Engineer: What surface does this 63-residue minibinder cover on its target, a SnoaL-like polyketide cyclase from Roseovarius sp. THAF27?

Target sequence: MMSDCHVKIDKNKTLVMRYVKEVQEQHSLSTIGEIFAEDFVDHSRVAGGMFDGGLAQLSQGLASILGAFPDLEVTINHLLAEGDKVVAHKSFRATHLGPWMGVAATGKRVEWELISIYGIRDDKISDYWGILDDRRLNESLGLPL

Starting binder: SEDGPAGALRRLRRETRRLQRETKPMILDILDRLGADPSDFSPLKSVPDSPADDDNVSLPPPI

Structure prediction before any mutation:
């Protein structure tokens, strides 16, 4: 019989896996409100505070990524949970099929990696911190490293 | 020049890297408490410890 703490940790990991599957891979942007808290904050953006809760900015960013990389595949390399946080080390693979950072579609295969921390509150993602490793993506697209 | 679009991107990149430097210890603390090896998490190496290395263009992180 798993402890109550272990069951909660598994539940938090499942929520993050749902986000990756439904939103990032399947493009189901309509489920964002089911997965993310209304007052969600992305702590990795220099946003100037214009998007209270951050959901509009999240939706715009996801739409931009999926527009440039519509066949995005996400691999979870490591998924760890501790307390109210989930750490996900993810690898992304895609074809560059739309504009990205001023670069028109090239048709090239691209890759990048991300470490994400998801803060969970009331069974929803309420906070995000991230570390992006985009060196391979930028090399492929002729962007500065 | 720092006053045009190139300057705005440079400032965004510096501020984004600052936020990533602030996030790195959070990740390391969690990994340490879980007994996980930070060397398994390759993006940690992409974040310089010093602002002097913030000259690269940075994308807004996807989530």
């Amino acid at each position: 019989m798993m402890s109550d703490c272990h069951v909660k940790i598994d539940k938090n990991k499942t929520l993050v896996m749902r986000y990756v599957k439904e939103v990032q891979e399947q493009h189901s942007l309509s489920t964002i409100g089911e997965i993310f808290a209304e007052d969600f904050v992305d702590h990795s953006r220099v946003a100037g505070g214009m998007f209270d809760g951050g959901l509009a900015q999240l939706s715009q960013g996801l739409a931009s990524i999926l527009g440039a990389f519509p066949d995005l595949e996400v691999t979870i390399n490591h998924l760890l949970a501790e307390g109210d946080k989930v750490v996900a080390h993810k690898s992304f693979r895609a074809t560059h099929l739309g504009p990205w950072m001023g670069v028109a579609a090239t048709g090239k295969r691209v890759e990048w990696e991300l470490i994400s921390i998801y803060g969970i509150r009331d069974d929803k993602i309420s906070d995000y911190w991230g570390i992006l490793d985009d060196r391979r993506l930028n090399e492929s697209l002729g962007l500065p490293l | 020049s720092e006053d045009g679009p190139a300057g705005a991107l440079r400032r965004l990149r510096r501020e984004t890297r600052r936020l990533q430097r602030e996030t790195k210890p959070m990740i390391l603390d969690i990994l340490d408490r879980l007994g996980a090896d930070p060397s398994d998490f390759s993006p940690l190496k992409s974040v310089p410890d010093s602002p002097a290395d913030d000259d690269n263009v940075s994308l807004p992180p996807p989530i």

Analyst: It covers strands bearing target residues L80, V87, I115, I117, W129 and I131, with acidic E82, E113 and D133 nearby. The binder lays a long first helix, a loop and a short second helix across them, and its tail reaches target K90 and Y128. Every structure and binding effect here is computed, with nothing measured.

Engineer: Binder I27, in the first helix, touches target I115, I117 and I131. Does I27V make this a better binder?

Analyst: No, it's predicted to be no different. Valine loses target I131 but keeps I115 and I117, which may be enough hydrophobic contact. The starting sequence remains the working design.

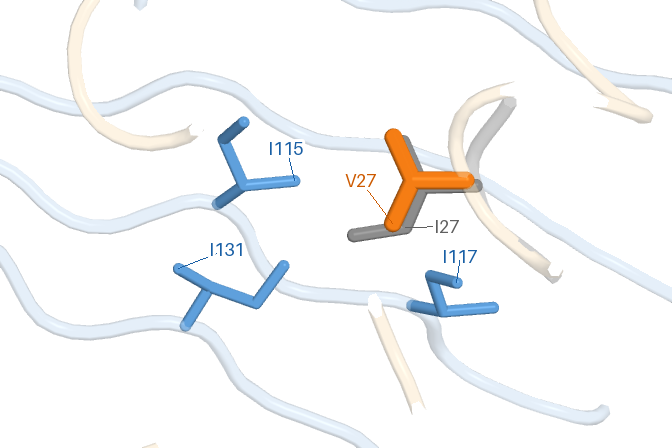
I27V beside target I115, I117 and I131, with the old side chain gray, the new one orange and target residues blue. Dashes in these pictures mark polar contacts in a single prediction; some don't hold up in repeat predictions, and the text doesn't count them.

Engineer: Further along that helix, L34 rests against target L80 and E82. Briefly: L34E and binding?

Analyst: No predicted effect, so L34 stays. Glutamate still touches target E82, while both it and binder F41 lose target L80. Those contacts seem dispensable here.

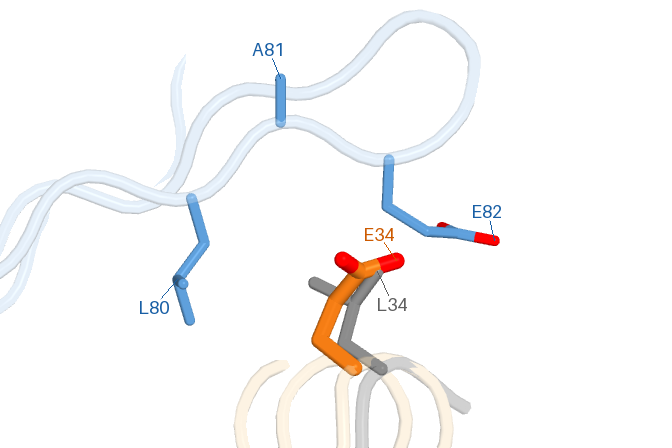
L34E beside target L80, A81 and E82.

Engineer: Binder P43, in the second helix, meets target H89, E113, L114, I115 and D133. In the tail, P61 grazes target R45 and L132. Would P43I/P61M be a stronger or a weaker candidate?

Analyst: Neither; it seems equivalent in the predictions and isn't kept. Isoleucine retains proline's neighbors, and methionine reaches target I65, W100 and W112. Gains may offset the lost hydrogen bond between binder S42 and target E113.

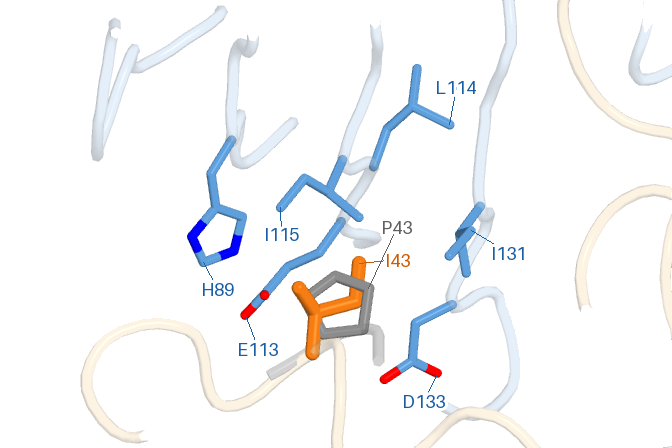
P43I among target H89, E113, L114, I115 and D133.

Engineer: The binder's tail residue L59 leans on target W100. Does L59G weaken or strengthen binding?

Analyst: Neither; predicted binding is steady, and L59 stays. Glycine has no lasting contact, but the binder shifts, bringing its Q20 against target V46 and hydrogen bonding its T23 to target S44. That may compensate.

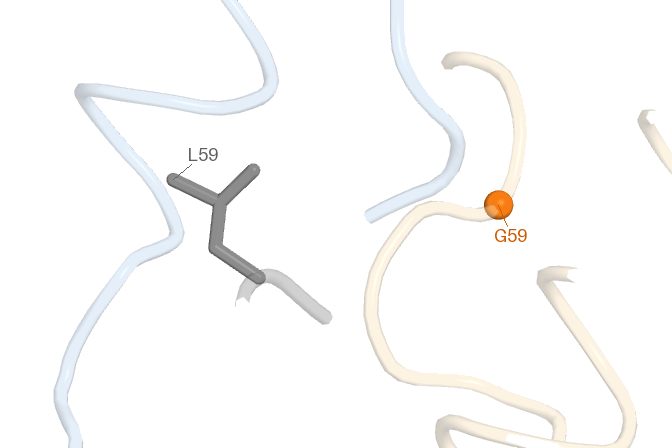
L59G, with the old binder laid onto the new pose.

Engineer: Nearby, binder P62 touches target I65. Does P62L make a better binder?

Analyst: No, it's modelled as no different. Leucine keeps target I65 and adds W112, while binder I30 loses target I117. Extra bulk apparently brings no net benefit, and the working design is unchanged.

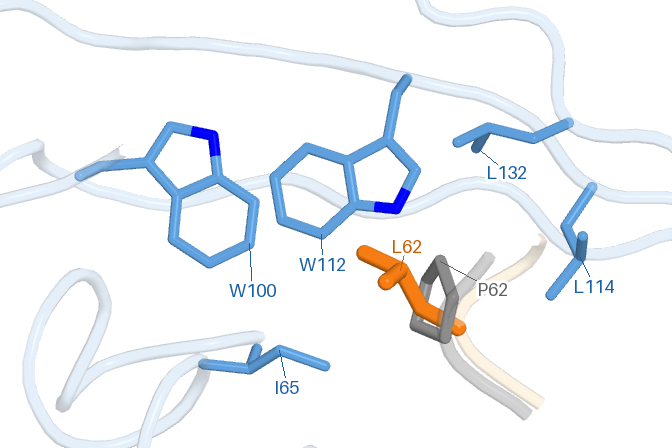
P62L near target I65, W100, W112, L114 and L132.

Engineer: In the first helix, L19 lies against target S44, R45 and V46, while binder P43 sits by target H89 and I115. Briefly: L19I/P43I and binding?

Analyst: Impairs it, by prediction, so the mutant is dropped. Binder I19 misses target V46. Binder I43 keeps its neighbors, but S42 and L44 beside it lose target E113 and I115, respectively. Isoleucine's branching may fit these helical sites poorly, though neither mutation is isolated.

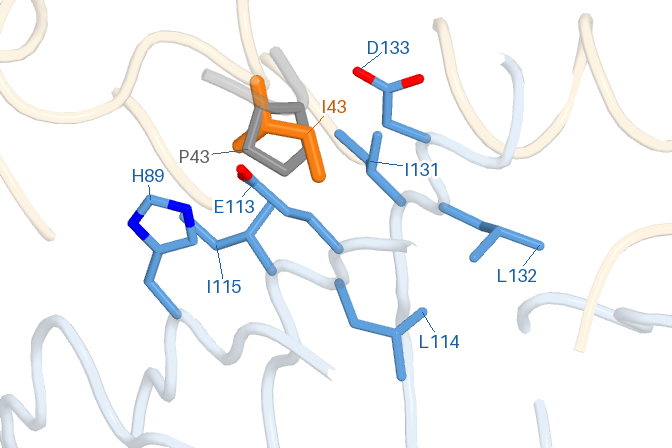
P43I with target H89, E113, I115, I131 and D133.

Engineer: P25, in the first helix, has no stable target contact. The binder's terminal I63 touches target Y128 and makes backbone hydrogen bonds to target Q24 and K90. Would P25R/I63Y be stronger or weaker?

Analyst: Stronger, the predictions suggest, and it becomes the working design. Tyrosine nestles against target D42, L58 and Y128 and hydrogen bonds to D42, with backbone bonds to target Y19, K90 and Y118. Arginine has no lasting contact, but replacing proline may steady the helix. Either mutation could be responsible.

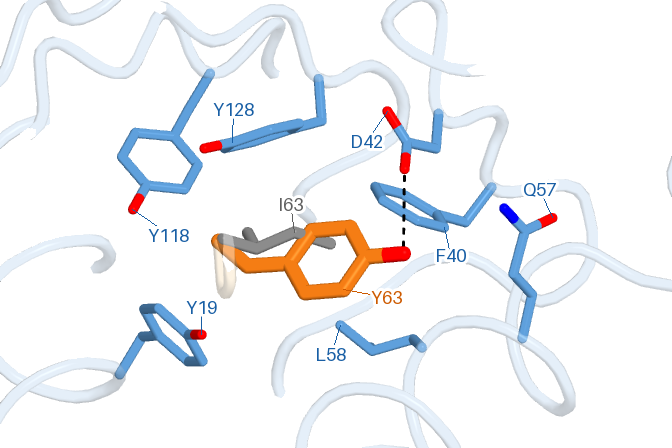
I63Y among target Y19, D42, L58, Y118 and Y128.

Engineer: F41, in the binder's connecting loop, covers target H78, L80, H89 and I115. Does F41K weaken or strengthen binding?

Analyst: Weakens it greatly in the predictions, so F41 stays. Lysine keeps the others but loses target L80, and binder M26 loses target K85. A flexible, charged chain is probably a poor substitute for a broad ring on this partly hydrophobic patch.

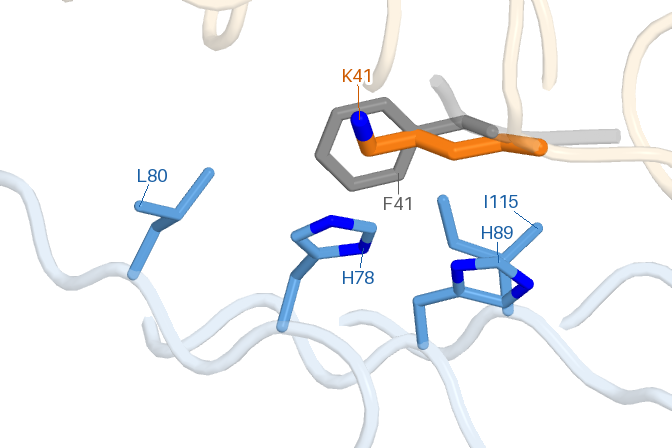
F41K against target H78, L80, H89 and I115.

Engineer: R13, in the first helix, has no regular target partner, while binder Y63 sits against target D42, L58 and Y128. Does R13K/Y63V make a better binder?

Analyst: No, it's predicted to be no different and isn't adopted. Lysine also lacks a partner. Valine touches target Y19, L58 and Y128, with backbone bonds to target Q24 and K90, so the ring seems unnecessary.

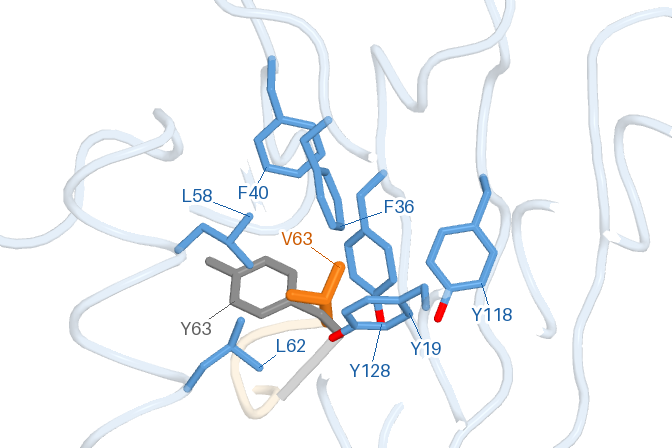
Y63V among target Y19, L58, L62, Y118 and Y128.

Engineer: Binder P43 now contacts target H89, E113, I115 and D133, and N56 in the tail brushes target L145. Briefly: P43E/N56Q and binding?

Analyst: Impairs it, as modelled, and neither is kept. Glutamine settles against target L145. Glutamate hydrogen bonds to target H89 but lies near target E113, which loses its bond to binder S42. Charge repulsion is plausible, though the mutations aren't separated.

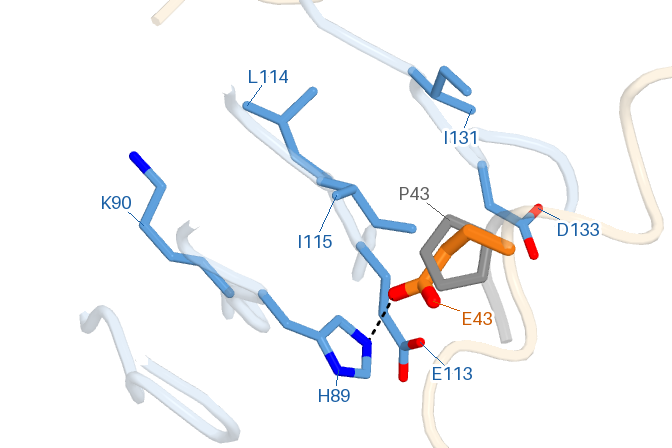
P43E beside target H89, E113, I115 and D133.

Engineer: I30, in the first helix, touches target E82 and V87, and binder P43 has those same neighbors as before. Would I30S/P43N be stronger or weaker?

Analyst: Far weaker, it seems from the predictions, so it's discarded. Serine hydrogen bonds to target E82 but gives up V87. Asparagine bonds to the backbone of target I131 and D133 but leaves H89. New polar bonds apparently don't repay the lost packing, though either site could dominate.

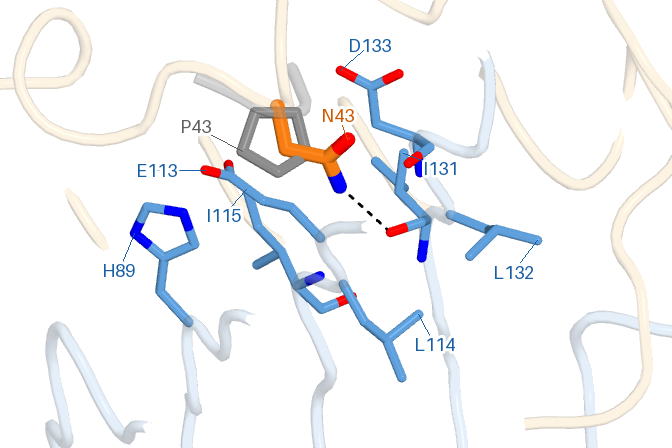
P43N near target H89, E113, I115, I131 and D133.

Engineer: Binder Y63 hydrogen bonds to target D42 and touches target L58 and Y128. Does Y63V alone weaken or strengthen binding?

Analyst: Neither; computed binding is steady, and tyrosine stays. This time valine holds no consistent target contact. The contacts don't explain the result, and the tail's placement looks uncertain.

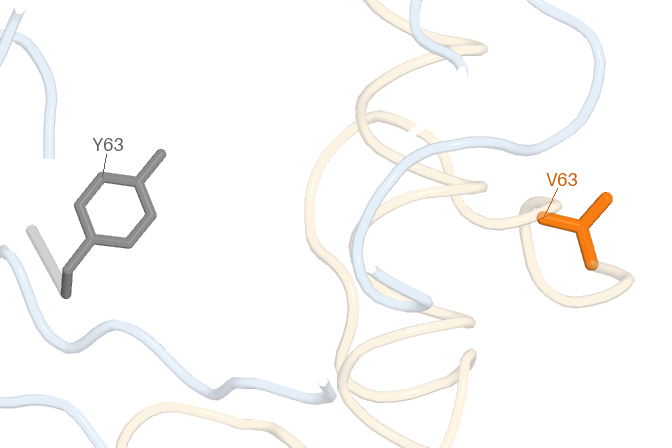
Y63V, with the old binder superimposed on the new pose.

Engineer: E15, in the first helix, touches target V46, and the binder's loop residue A36 skims target L80. Does E15Y/A36V make a better binder?

Analyst: No, it's expected to be no different, so neither carries forward. Tyrosine meets target V46 and A47, and valine meets target L80. Binder L19 trades target R45 and V46 for S44, so packing may simply be redistributed.

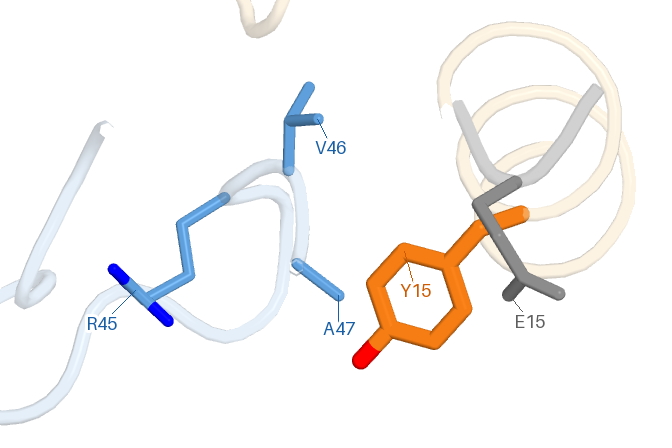
E15Y beside target R45, V46 and A47.

Engineer: Binder N56 only just reaches target L145. Briefly: N56K and binding?

Analyst: No predicted effect, and N56 stays. Lysine finds no steady partner, suggesting that this glancing tail contact contributes little.

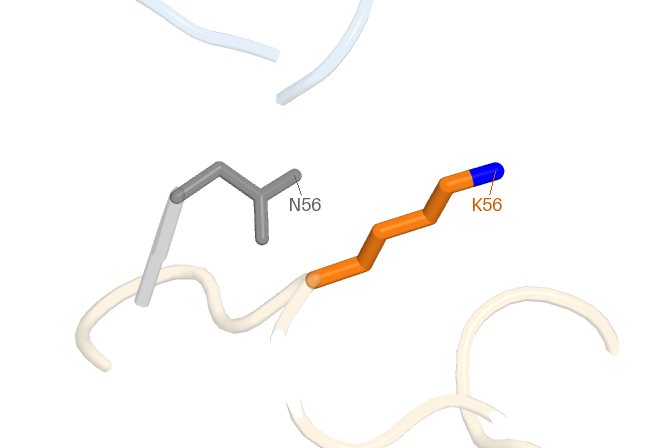
N56K, with the old binder overlaid on the new pose.

Engineer: K24, in the first helix, rests on target I131, and S42, in the second, hydrogen bonds to target E113. Would K24Y/S42D be stronger or weaker?

Analyst: Weaker, it appears from the modelling, so it's set aside. Tyrosine still touches target I131, but aspartate replaces the hydrogen bond with a negative charge near target E113. Repulsion is a likely cause, though K24Y may contribute.

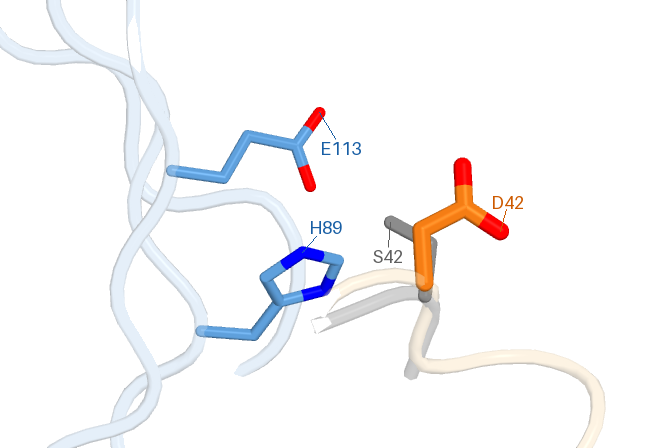
S42D beside target H89 and E113.

Engineer: S46, in the second helix, touches target D133, while D54 in the tail has no persistent contact. Does S46T/D54L weaken or strengthen binding?

Analyst: Neither; it's predicted to hold steady, and the working design stands. Threonine keeps target D133 and leucine finds no partner, so the interface probably changes little.

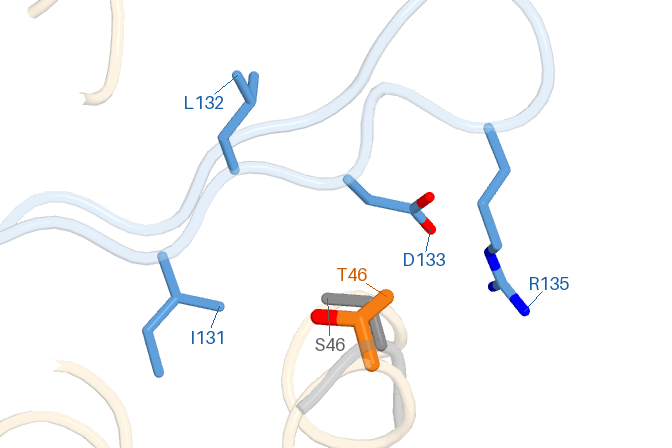
S46T near target I131, L132, D133 and R135.

Engineer: Binder P62 now lies against target I65, L114 and L132. Does P62A make a better binder?

Analyst: Yes, it's predicted to, and it joins the working design. Alanine keeps target L114 and L132, while binder P60 gains target M101 and binder P61 gains target W100. Since leucine made no difference earlier, a small side chain may be what lets the neighboring prolines settle.

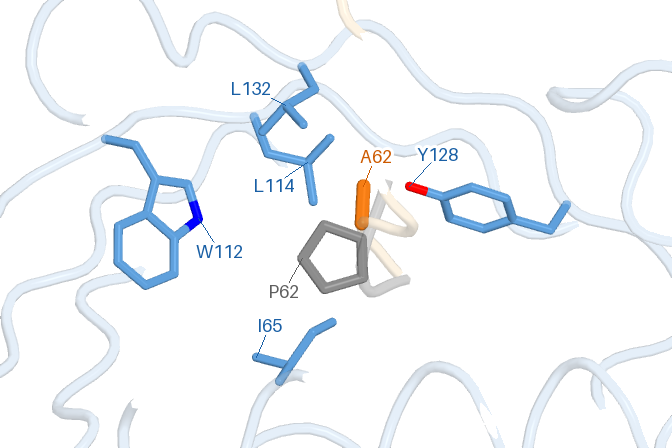
P62A among target I65, W112, L114, Y128 and L132.

Engineer: L44, in the second helix, contacts target I115, and S58 in the tail hydrogen bonds to target D134. Briefly: L44S/S58E and binding?

Analyst: Impairs it severely in the predictions, so it's rejected. Serine has no steady contact, and glutamate moves to target G49, M50 and F51. Binder F41, S42 and P43 lose target I115, E113 and H89, respectively. Either the missing leucine or the relocated tail could unsettle that segment.

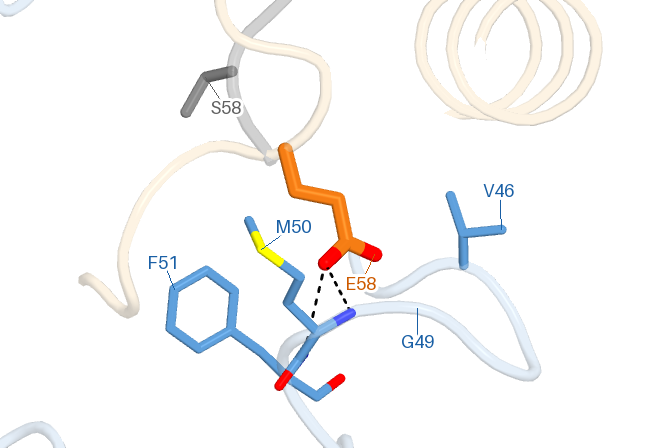
S58E near target V46, G49, M50 and F51, with the old binder laid onto the new pose.

Engineer: Binder A62 touches target L114 and L132, while binder Y63 meets target D42, L58, L62 and Y128 amid a network of hydrogen bonds. Would restoring the starting residues with A62P/Y63I be stronger or weaker?

Analyst: Weaker, the predictions indicate, so A62 and Y63 stay. Proline touches target G61 instead. Isoleucine meets target L58, L62 and I65, keeping a backbone bond only to target Y128, and binder P60 loses target W100 and M101. Undoing P62A probably contributes, while the share from Y63I is unresolved.

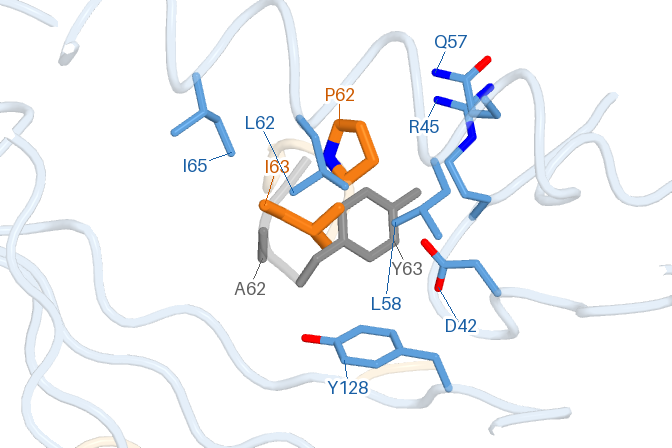
A62P/Y63I among target D42, R45, L58, L62, I65 and Y128.

Engineer: Which design comes out best overall?

Analyst: The one carrying P25R/P62A/I63Y. It's predicted to bind far better than the start, with a confidently modelled interface.

Final binder: SEDGPAGALRRLRRETRRLQRETKRMILDILDRLGADPSDFSPLKSVPDSPADDDNVSLPPAY

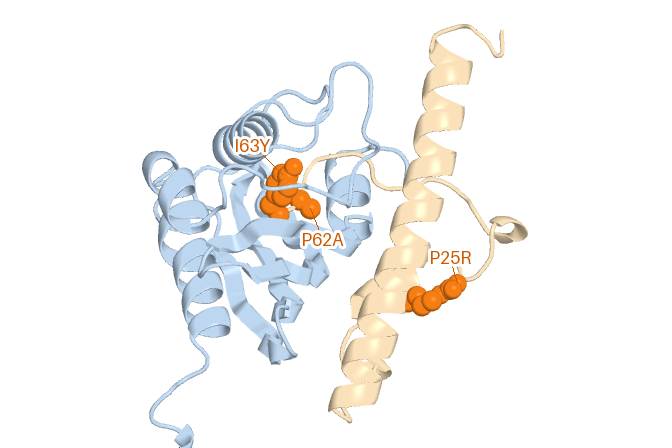
The final complex, with the target pale blue, the binder pale orange and side chains that differ from the start as orange spheres.

Engineer: What does this target want from a binder?

Analyst: The predictions favor hydrophobic cover over its strands, supplied by binder M26, I27, I30, F41, P43 and L44. The evidence is clearest for keeping phenylalanine over lysine at binder position 41. Paired mutations also argue against serine at 30 or 44, and against acids at 42 or 43, beside target E113. Binder positions 27, 34, 46, 56 and 59 tolerate the replacements tried.

In the binder's tail, the predictions favor a small residue at 62, with P60 and P61 lying against target W100. Tyrosine at 63 helps in combination with P25R, although valine there fares about as well. Above all, they favor preserving the packing over the strands and avoiding polar or charged substitutes at its center, even ones that offer new hydrogen bonds.